Side-chain swaps in a nanobody designed against an archaeal DUF371 protein

The target, a DUF371 domain-containing protein from Archaea: MEYSFEATGHKNVLSKHKSTFEITTDDTLTLKGDCIIGLNSNVTLNDFPEELRQKIQSDDTKIELLLETPNASDRIIGYGSSELTLDHPSDMVCRKSTFTCSRTLMINADKAAIDLDNDLIKDLSNSTKLKVTIKVDD

The starting nanobody (VHH): QVQLVESGGGLVQPGGSLRLSCVDSRSIVSTSVLNWYRQAPGKERELVAALTYSDKPYYADSVKGRFTISRDNAKNTVYLQMRDLKPEDTAVYYCNLDNNDYEGLDPWGQGTQVTVSS

Co-folded model of the target and the binder:
Amino acid sequence: MEYSFEATGHKNVLSKHKSTFEITTDDTLTLKGDCIIGLNSNVTLNDFPEELRQKIQSDDTKIELLLETPNASDRIIGYGSSELTLDHPSDMVCRKSTFTCSRTLMINADKAAIDLDNDLIKDLSNSTKLKVTIKVDD
Amino acid sequence: QVQLVESGGGLVQPGGSLRLSCVDSRSIVSTSVLNWYRQAPGKERELVAALTYSDKPYYADSVKGRFTISRDNAKNTVYLQMRDLKPEDTAVYYCNLDNNDYEGLDPWGQGTQVTVSS
């Protein structure tokens, strides 16, 4: 099952956060927001199709996240959890840890903001379009 | 320990108003996403209001137009102004700060009881 949505980079994207990365519907980013890589998301966690939500809300569901810009891409592997509520109205956070809250999209991710492809971040820091594709098996 | 202290609850008649406060000892209000949750007896905790670190507010449909979330960064305090209260608003209210640097030890406070009863 695949689901895609869009966001936009921003001149202040640094992508230096050690343990997370984040996509938000917010349109404002300061240099303090070093986990945020995509803004103006056209969806929230609540907007995900019900079948996708149920799969993400199950323990051990493997999640593949593909991030694409005009000149680069990166792939992140993480996992779902039965503790995920997927109900925050603005933010979607991918975490290396197992911490769950209303903003958490996936846990045990193999990459945080600091680990993302340098050419991807270069594109995002020039405010390019970001395509996000979520893939789960079954 | 010294995380979040909610206050301002009480007993109020339908149509009344209350202002909830939440004081954070960590001085991270200005860089956090702020949330108010509520939990009625026998029900799951639900998000009722959120405020991004850039002050963009979000509300549950059941409280839109009646509740207002805000912050005072100088006082490390989060507010929830509740107006036109209804019996279904009866719950314990909890604040929560979400900051990507403070994972794993973001415990719930004791909350503050709001009771709307004639």

The site combined the target's strand residues T20, E22, D91, V93 and R95 with neighboring loops. In the starting model, the binder's CDR2 lay against target T25, D26, T28, I36, P89 and S90, while its CDR3 reached H17, T20, E22, S97, F99 and the basic pair R95 and R103. Numbering is sequential along each chain and follows no antibody scheme. All structures and binding effects here are computed estimates, which only experiments could confirm. Each step made one swap in the parent sequence, meaning the best design up to that point.

1. D101->I, in CDR3, was strongly disfavored by the calculation. The aspartate had hydrogen-bonded to target H17, and with isoleucine there was no reliable model of the complex. A branched hydrocarbon cannot make that bond, which probably accounted for part of the loss.

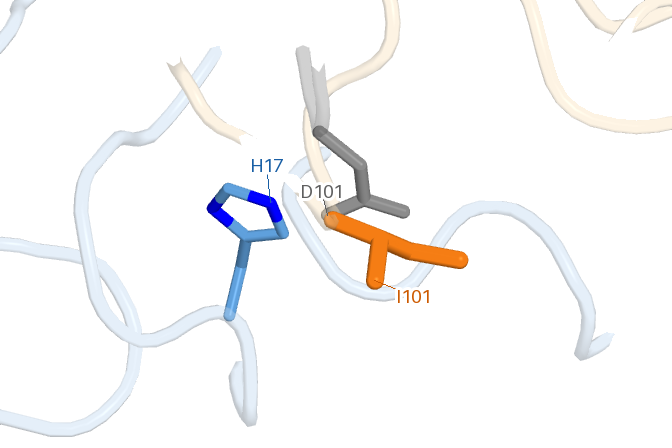
D101->I beside target H17, with the old side chain in gray, the new one in orange and the target in blue. Each close-up shows one of several predicted models, with close polar atoms joined by dashes; the text counts only contacts that most of the models share.

2. A50->E, in CDR2, underperformed badly in silico. The alanine had only grazed target H88 and P89, and the glutamate variant could not be placed with confidence. A long, charged side chain may have lacked both room and a good partner where a methyl group had fitted.

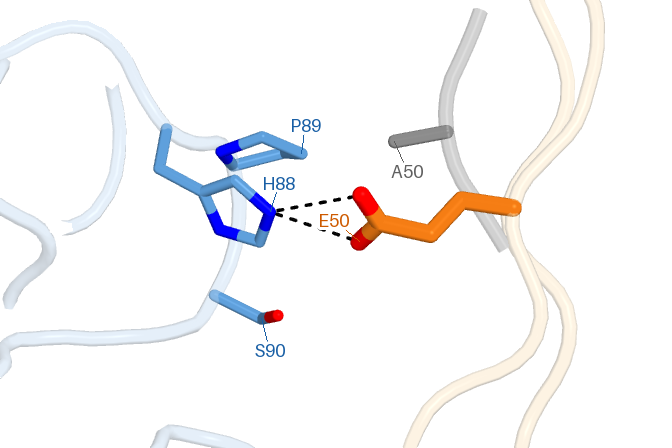
A50->E with target H88, P89 and S90.

3. Y58->W, also in CDR2, outperformed the parent sequence in silico and was carried forward. Tyrosine had hydrogen-bonded to target T25 and rested against P89 and S90, whereas tryptophan kept only the P89 contact. Nearby, binder T52 gained packing against target D26 and binder K56 bonded to the T25 backbone, although binder D98 lost its salt bridge to target R95. Aromatic faces pair well with proline rings, so the broader indole may have seated CDR2 better.

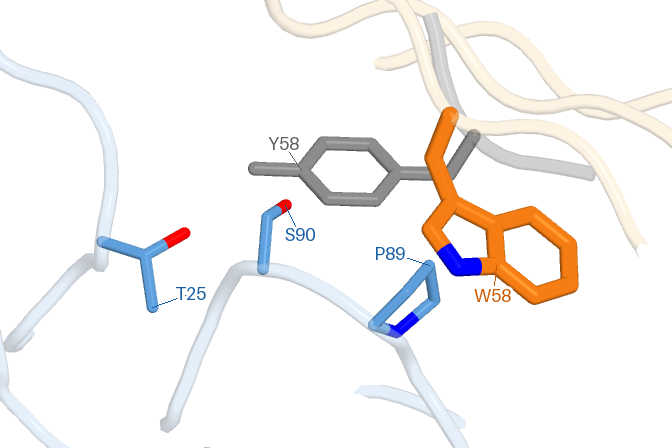
Y58->W with target T25, P89 and S90.

4. The calculation heavily disfavored D98->Y in CDR3. The aspartate had lain against target R103 and formed a salt bridge with it; the tyrosine variant gave no dependable binding geometry. Lost charge pairing and added bulk were both plausible causes.

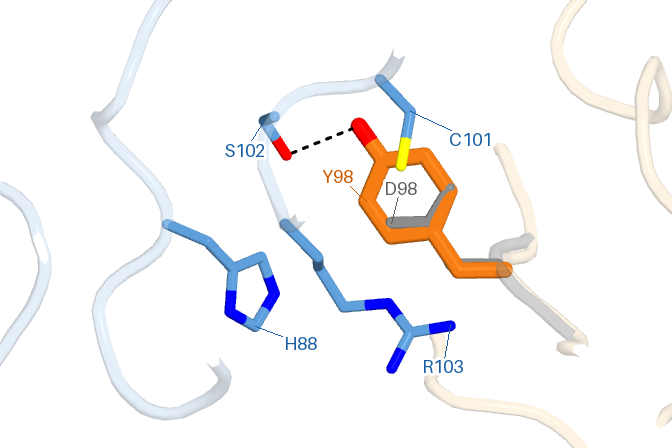
D98->Y with target H88, C101, S102 and R103.

5. N100->D, in CDR3, underperformed by a wide margin in silico. Asparagine had hydrogen-bonded to target T20, E22 and R103 while fitting against T20 and C35, and no convincing complex emerged without it. Aspartate has nearly the same shape, but its side chain cannot donate a hydrogen bond and would bring a negative charge close to E22. That pointed to a need for the amide itself.

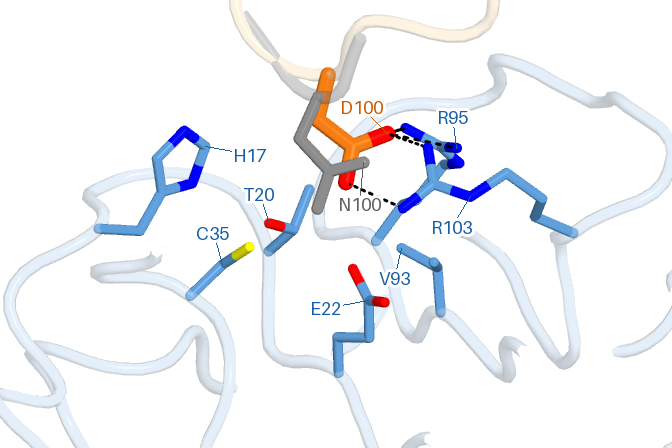
N100->D with target residues including T20, E22, C35 and R103.

6. S54->H, in CDR2, came out about level in the calculation, and serine stayed. Serine had hydrogen-bonded to target D26 and leaned on T28. Histidine instead lay along T28, L29 and T30, bonding to the backbone of T28 and T30 and to the T30 side chain. Its binder neighbor Y53 moved onto target K32, giving up I36 and its own bond to the T30 backbone, so gains and losses apparently canceled.

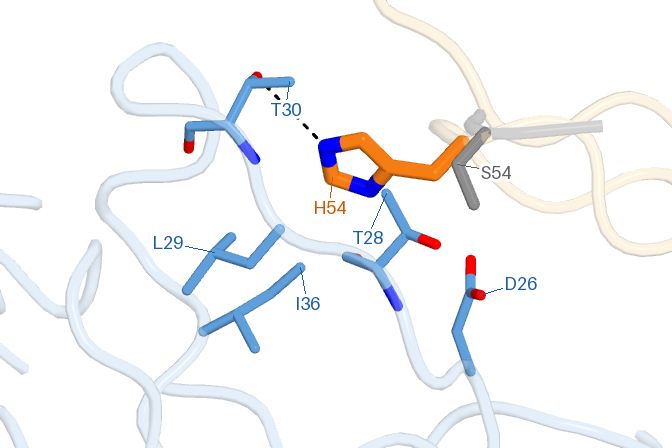
S54->H with target D26, T28, L29, T30 and I36.

7. Y53->R, in CDR2, was favored by the calculation and entered the parent sequence. The tyrosine's contacts with target I36 and the T30 backbone gave way to salt bridges with E22 and D91. Pairing with these carboxylates seemed to outweigh the arginine's closeness to the positive charge of target R103. Binder S54 also traded packing on target T28 for a hydrogen bond to it, and binder K56 stopped packing against D26.

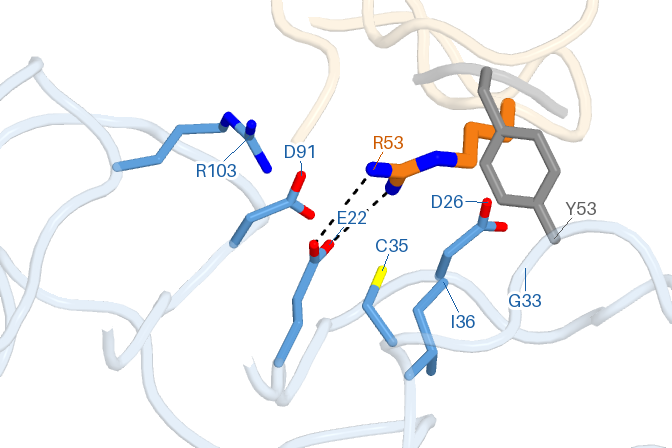
Y53->R with target residues including E22, I36, D91 and R103.

8. S54->A underperformed the new parent sequence in silico. Serine had bonded to target D26 and T28 through its hydroxyl, and to D26 through its backbone. Alanine merely rested against D26, and that was probably poor compensation for losing both kinds of hydrogen bond.

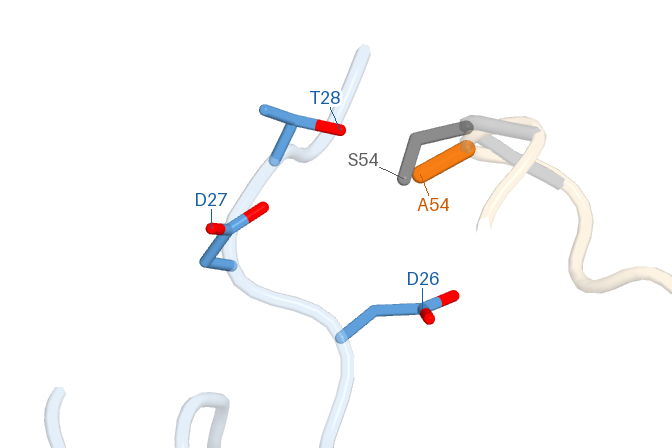
S54->A with target D26, D27 and T28.

9. S54->G outperformed the parent sequence in silico and was kept. Glycine also gave up the hydroxyl bonds but, unlike alanine, preserved the backbone bond to target D26. Elsewhere, binder N100 lost its packing against T20. The contacts alone did not explain a gain. Perhaps the loop preferred a conformation most easily reached by glycine, so that any side chain carried a cost, which serine and histidine partly repaid with polar contacts and alanine did not.

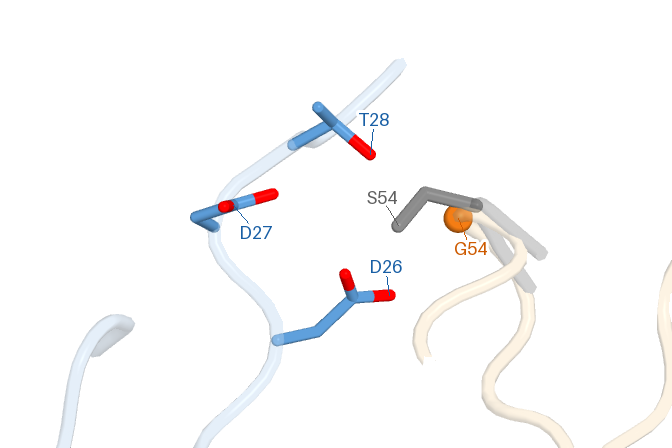
S54->G with target D26, D27 and T28.

10. W58->Y, a return to the starting residue, was disfavored by the calculation. Tyrosine kept the contact with target P89 and recovered both the T25 hydrogen bond and the packing on S90. As in step 3, how the ring met P89 seemed to matter more than these extra contacts, and tryptophan stayed.

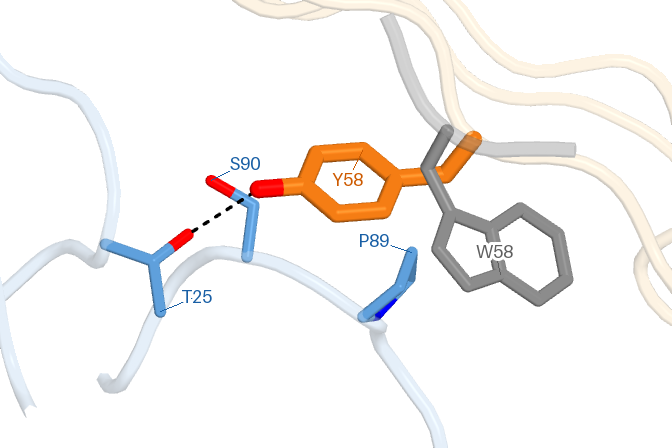
W58->Y with target T25, P89 and S90.

11. With K56->R in CDR2, the design underperformed in silico. Lysine and arginine both hydrogen-bonded to the backbone of target T25, so the contacts offered no explanation. The broader guanidinium group may have been harder to accommodate.

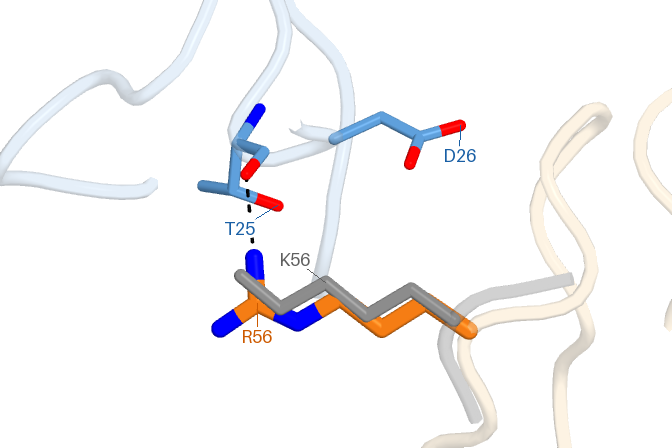
K56->R with target T25 and D26.

12. E103->D, in the binder's CDR3, was sharply disfavored by the calculation. Aspartate retained the salt bridge to target R95 and the hydrogen bond to S97, but no longer lay against F99. Elsewhere, binder Y37 gained a hydrogen bond to target S102, binder D98 a salt bridge to R95, and the binder N100 backbone a bond to H17, while binder R53 lost its bridge to D91. The shorter side chain may have held its polar partners only by shifting the whole interface.

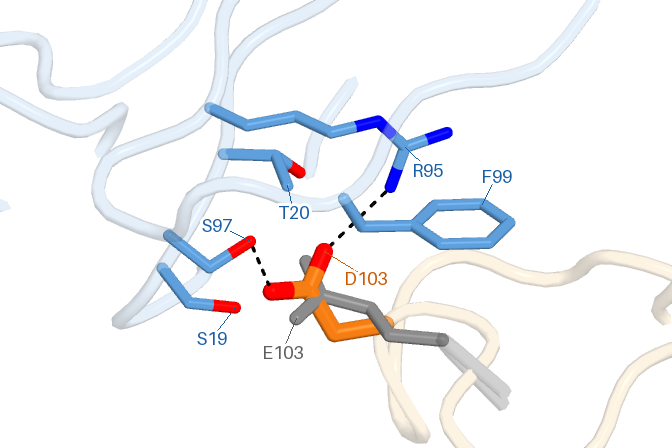
E103->D with target S19, T20, R95, S97 and F99.

13. D98->R greatly underperformed the parent sequence in silico. The swap removed the carboxylate that had paired with target R103, and the variant had no trustworthy placement. Repulsion between the arginines was a likely factor. Together with step 4, this suggested a need for a compact acid, though neither swap separated size from charge.

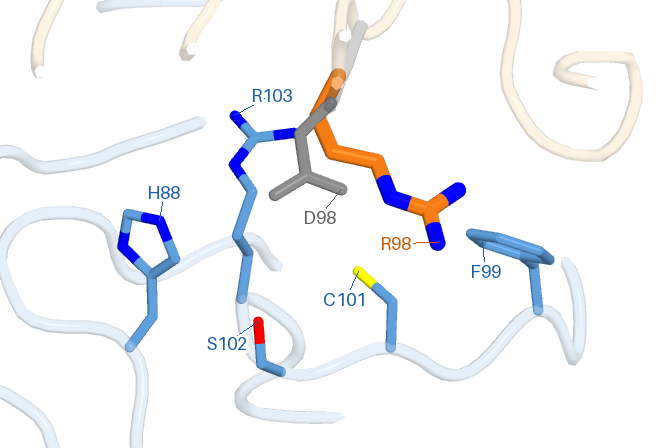
D98->R with target H88, F99, C101, S102 and R103.

14. The calculation was essentially indifferent to G104->F in CDR3, and glycine was retained. Both residues only brushed target F99. The added ring found no substantial aromatic packing, consistent with a position at the rim of the interface.

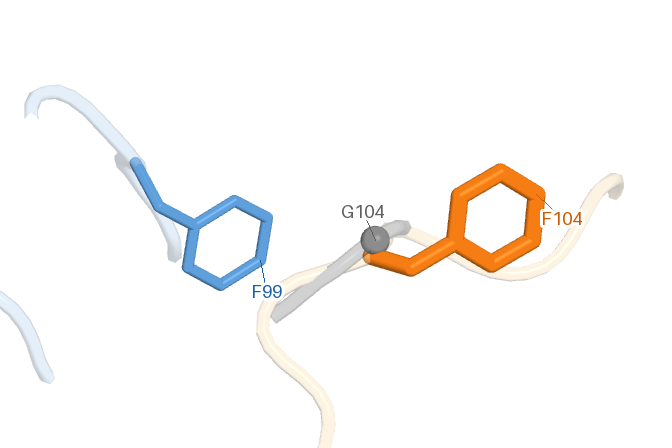
G104->F with target F99.

15. V33->A, in CDR1, was strongly disfavored by the calculation. In the parent sequence, valine lightly touched target H88, S90 and D91, while alanine only grazed D91. Such faint contacts hardly accounted for so large a loss. Valine may have filled space at the interface or supported the neighboring binder loops.

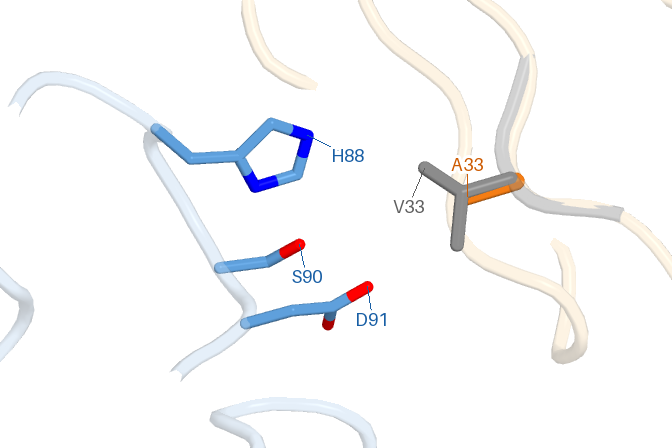
V33->A with target H88, S90 and D91.

16. L105->P, in CDR3, performed on a par with the parent sequence in silico and was not adopted. Leucine had made no persistent contact with the target, and proline just skimmed F99. The loop apparently tolerated a more constrained backbone here without profiting from it.

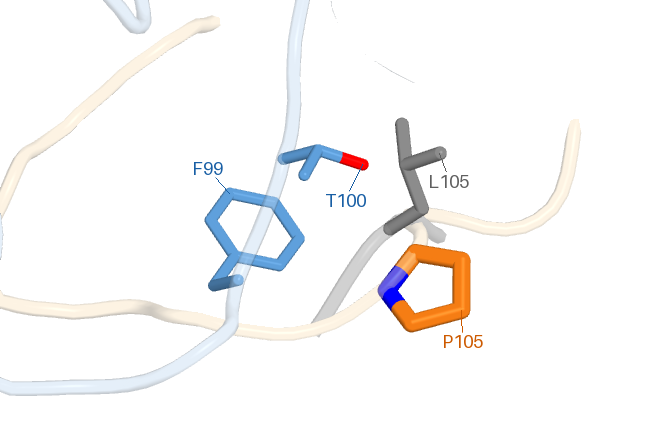
L105->P with target F99 and T100.

17. The calculation disfavored E103->M. Methionine lost the salt bridge to target R95, the hydrogen bond to S97 and the packing against F99, making only a glancing contact with S19. Yet the penalty was smaller than for aspartate, which had kept the charge. Reach therefore seemed to matter as well as charge, and of the residues tried only glutamate supplied both.

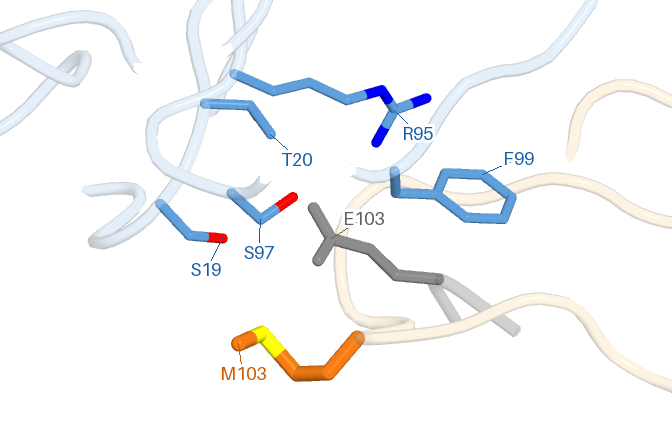
E103->M with target S19, T20, R95, S97 and F99.

The best design overall carried Y53->R/S54->G/Y58->W, all in CDR2. It far outperformed the starting nanobody in silico, and its interface was predicted with confidence.

Its sequence: QVQLVESGGGLVQPGGSLRLSCVDSRSIVSTSVLNWYRQAPGKERELVAALTRGDKPWYADSVKGRFTISRDNAKNTVYLQMRDLKPEDTAVYYCNLDNNDYEGLDPWGQGTQVTVSS

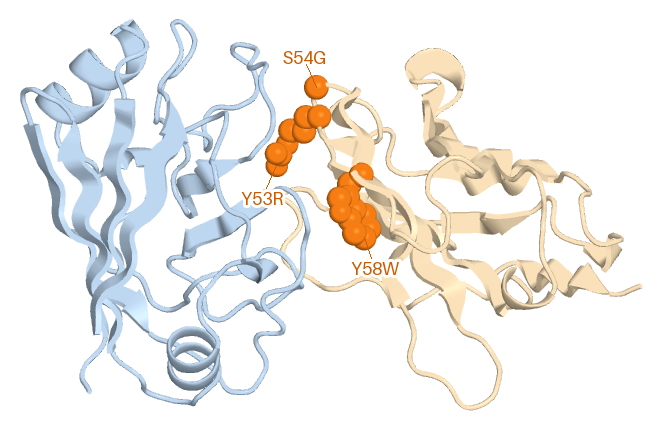
The final complex, with the target in pale blue, the binder in pale orange and the Y53->R/S54->G/Y58->W swaps as orange spheres.

Against this target, the predictions favor a polar CDR3 closely matched to its partners. That means a compact acid at binder position 98 for target R103, an asparagine at 100 for T20, E22 and R103, and an aspartate at 101 for H17. Binder position 103 does best with glutamate, which is long enough to lie on F99 while engaging R95 and S97.

In CDR2, they favor arginine at 53 to bridge target E22 and D91, glycine at 54 with its backbone bonded to D26, lysine at 56 for the T25 backbone, and tryptophan at 58 against P89. Binder N35, L47 and T52 complete the modelled interface at target H88, P89 and D26 respectively, though they were never varied.

The predictions argue against bulky residues at binder position 98, an acid at 50 or 100, a hydrophobic replacement at 101 or 103, and alanine at 33 or 54. Even conservative swaps at 56, 58 and 103 lowered predicted binding, whereas those tried at 104 and 105 made little difference.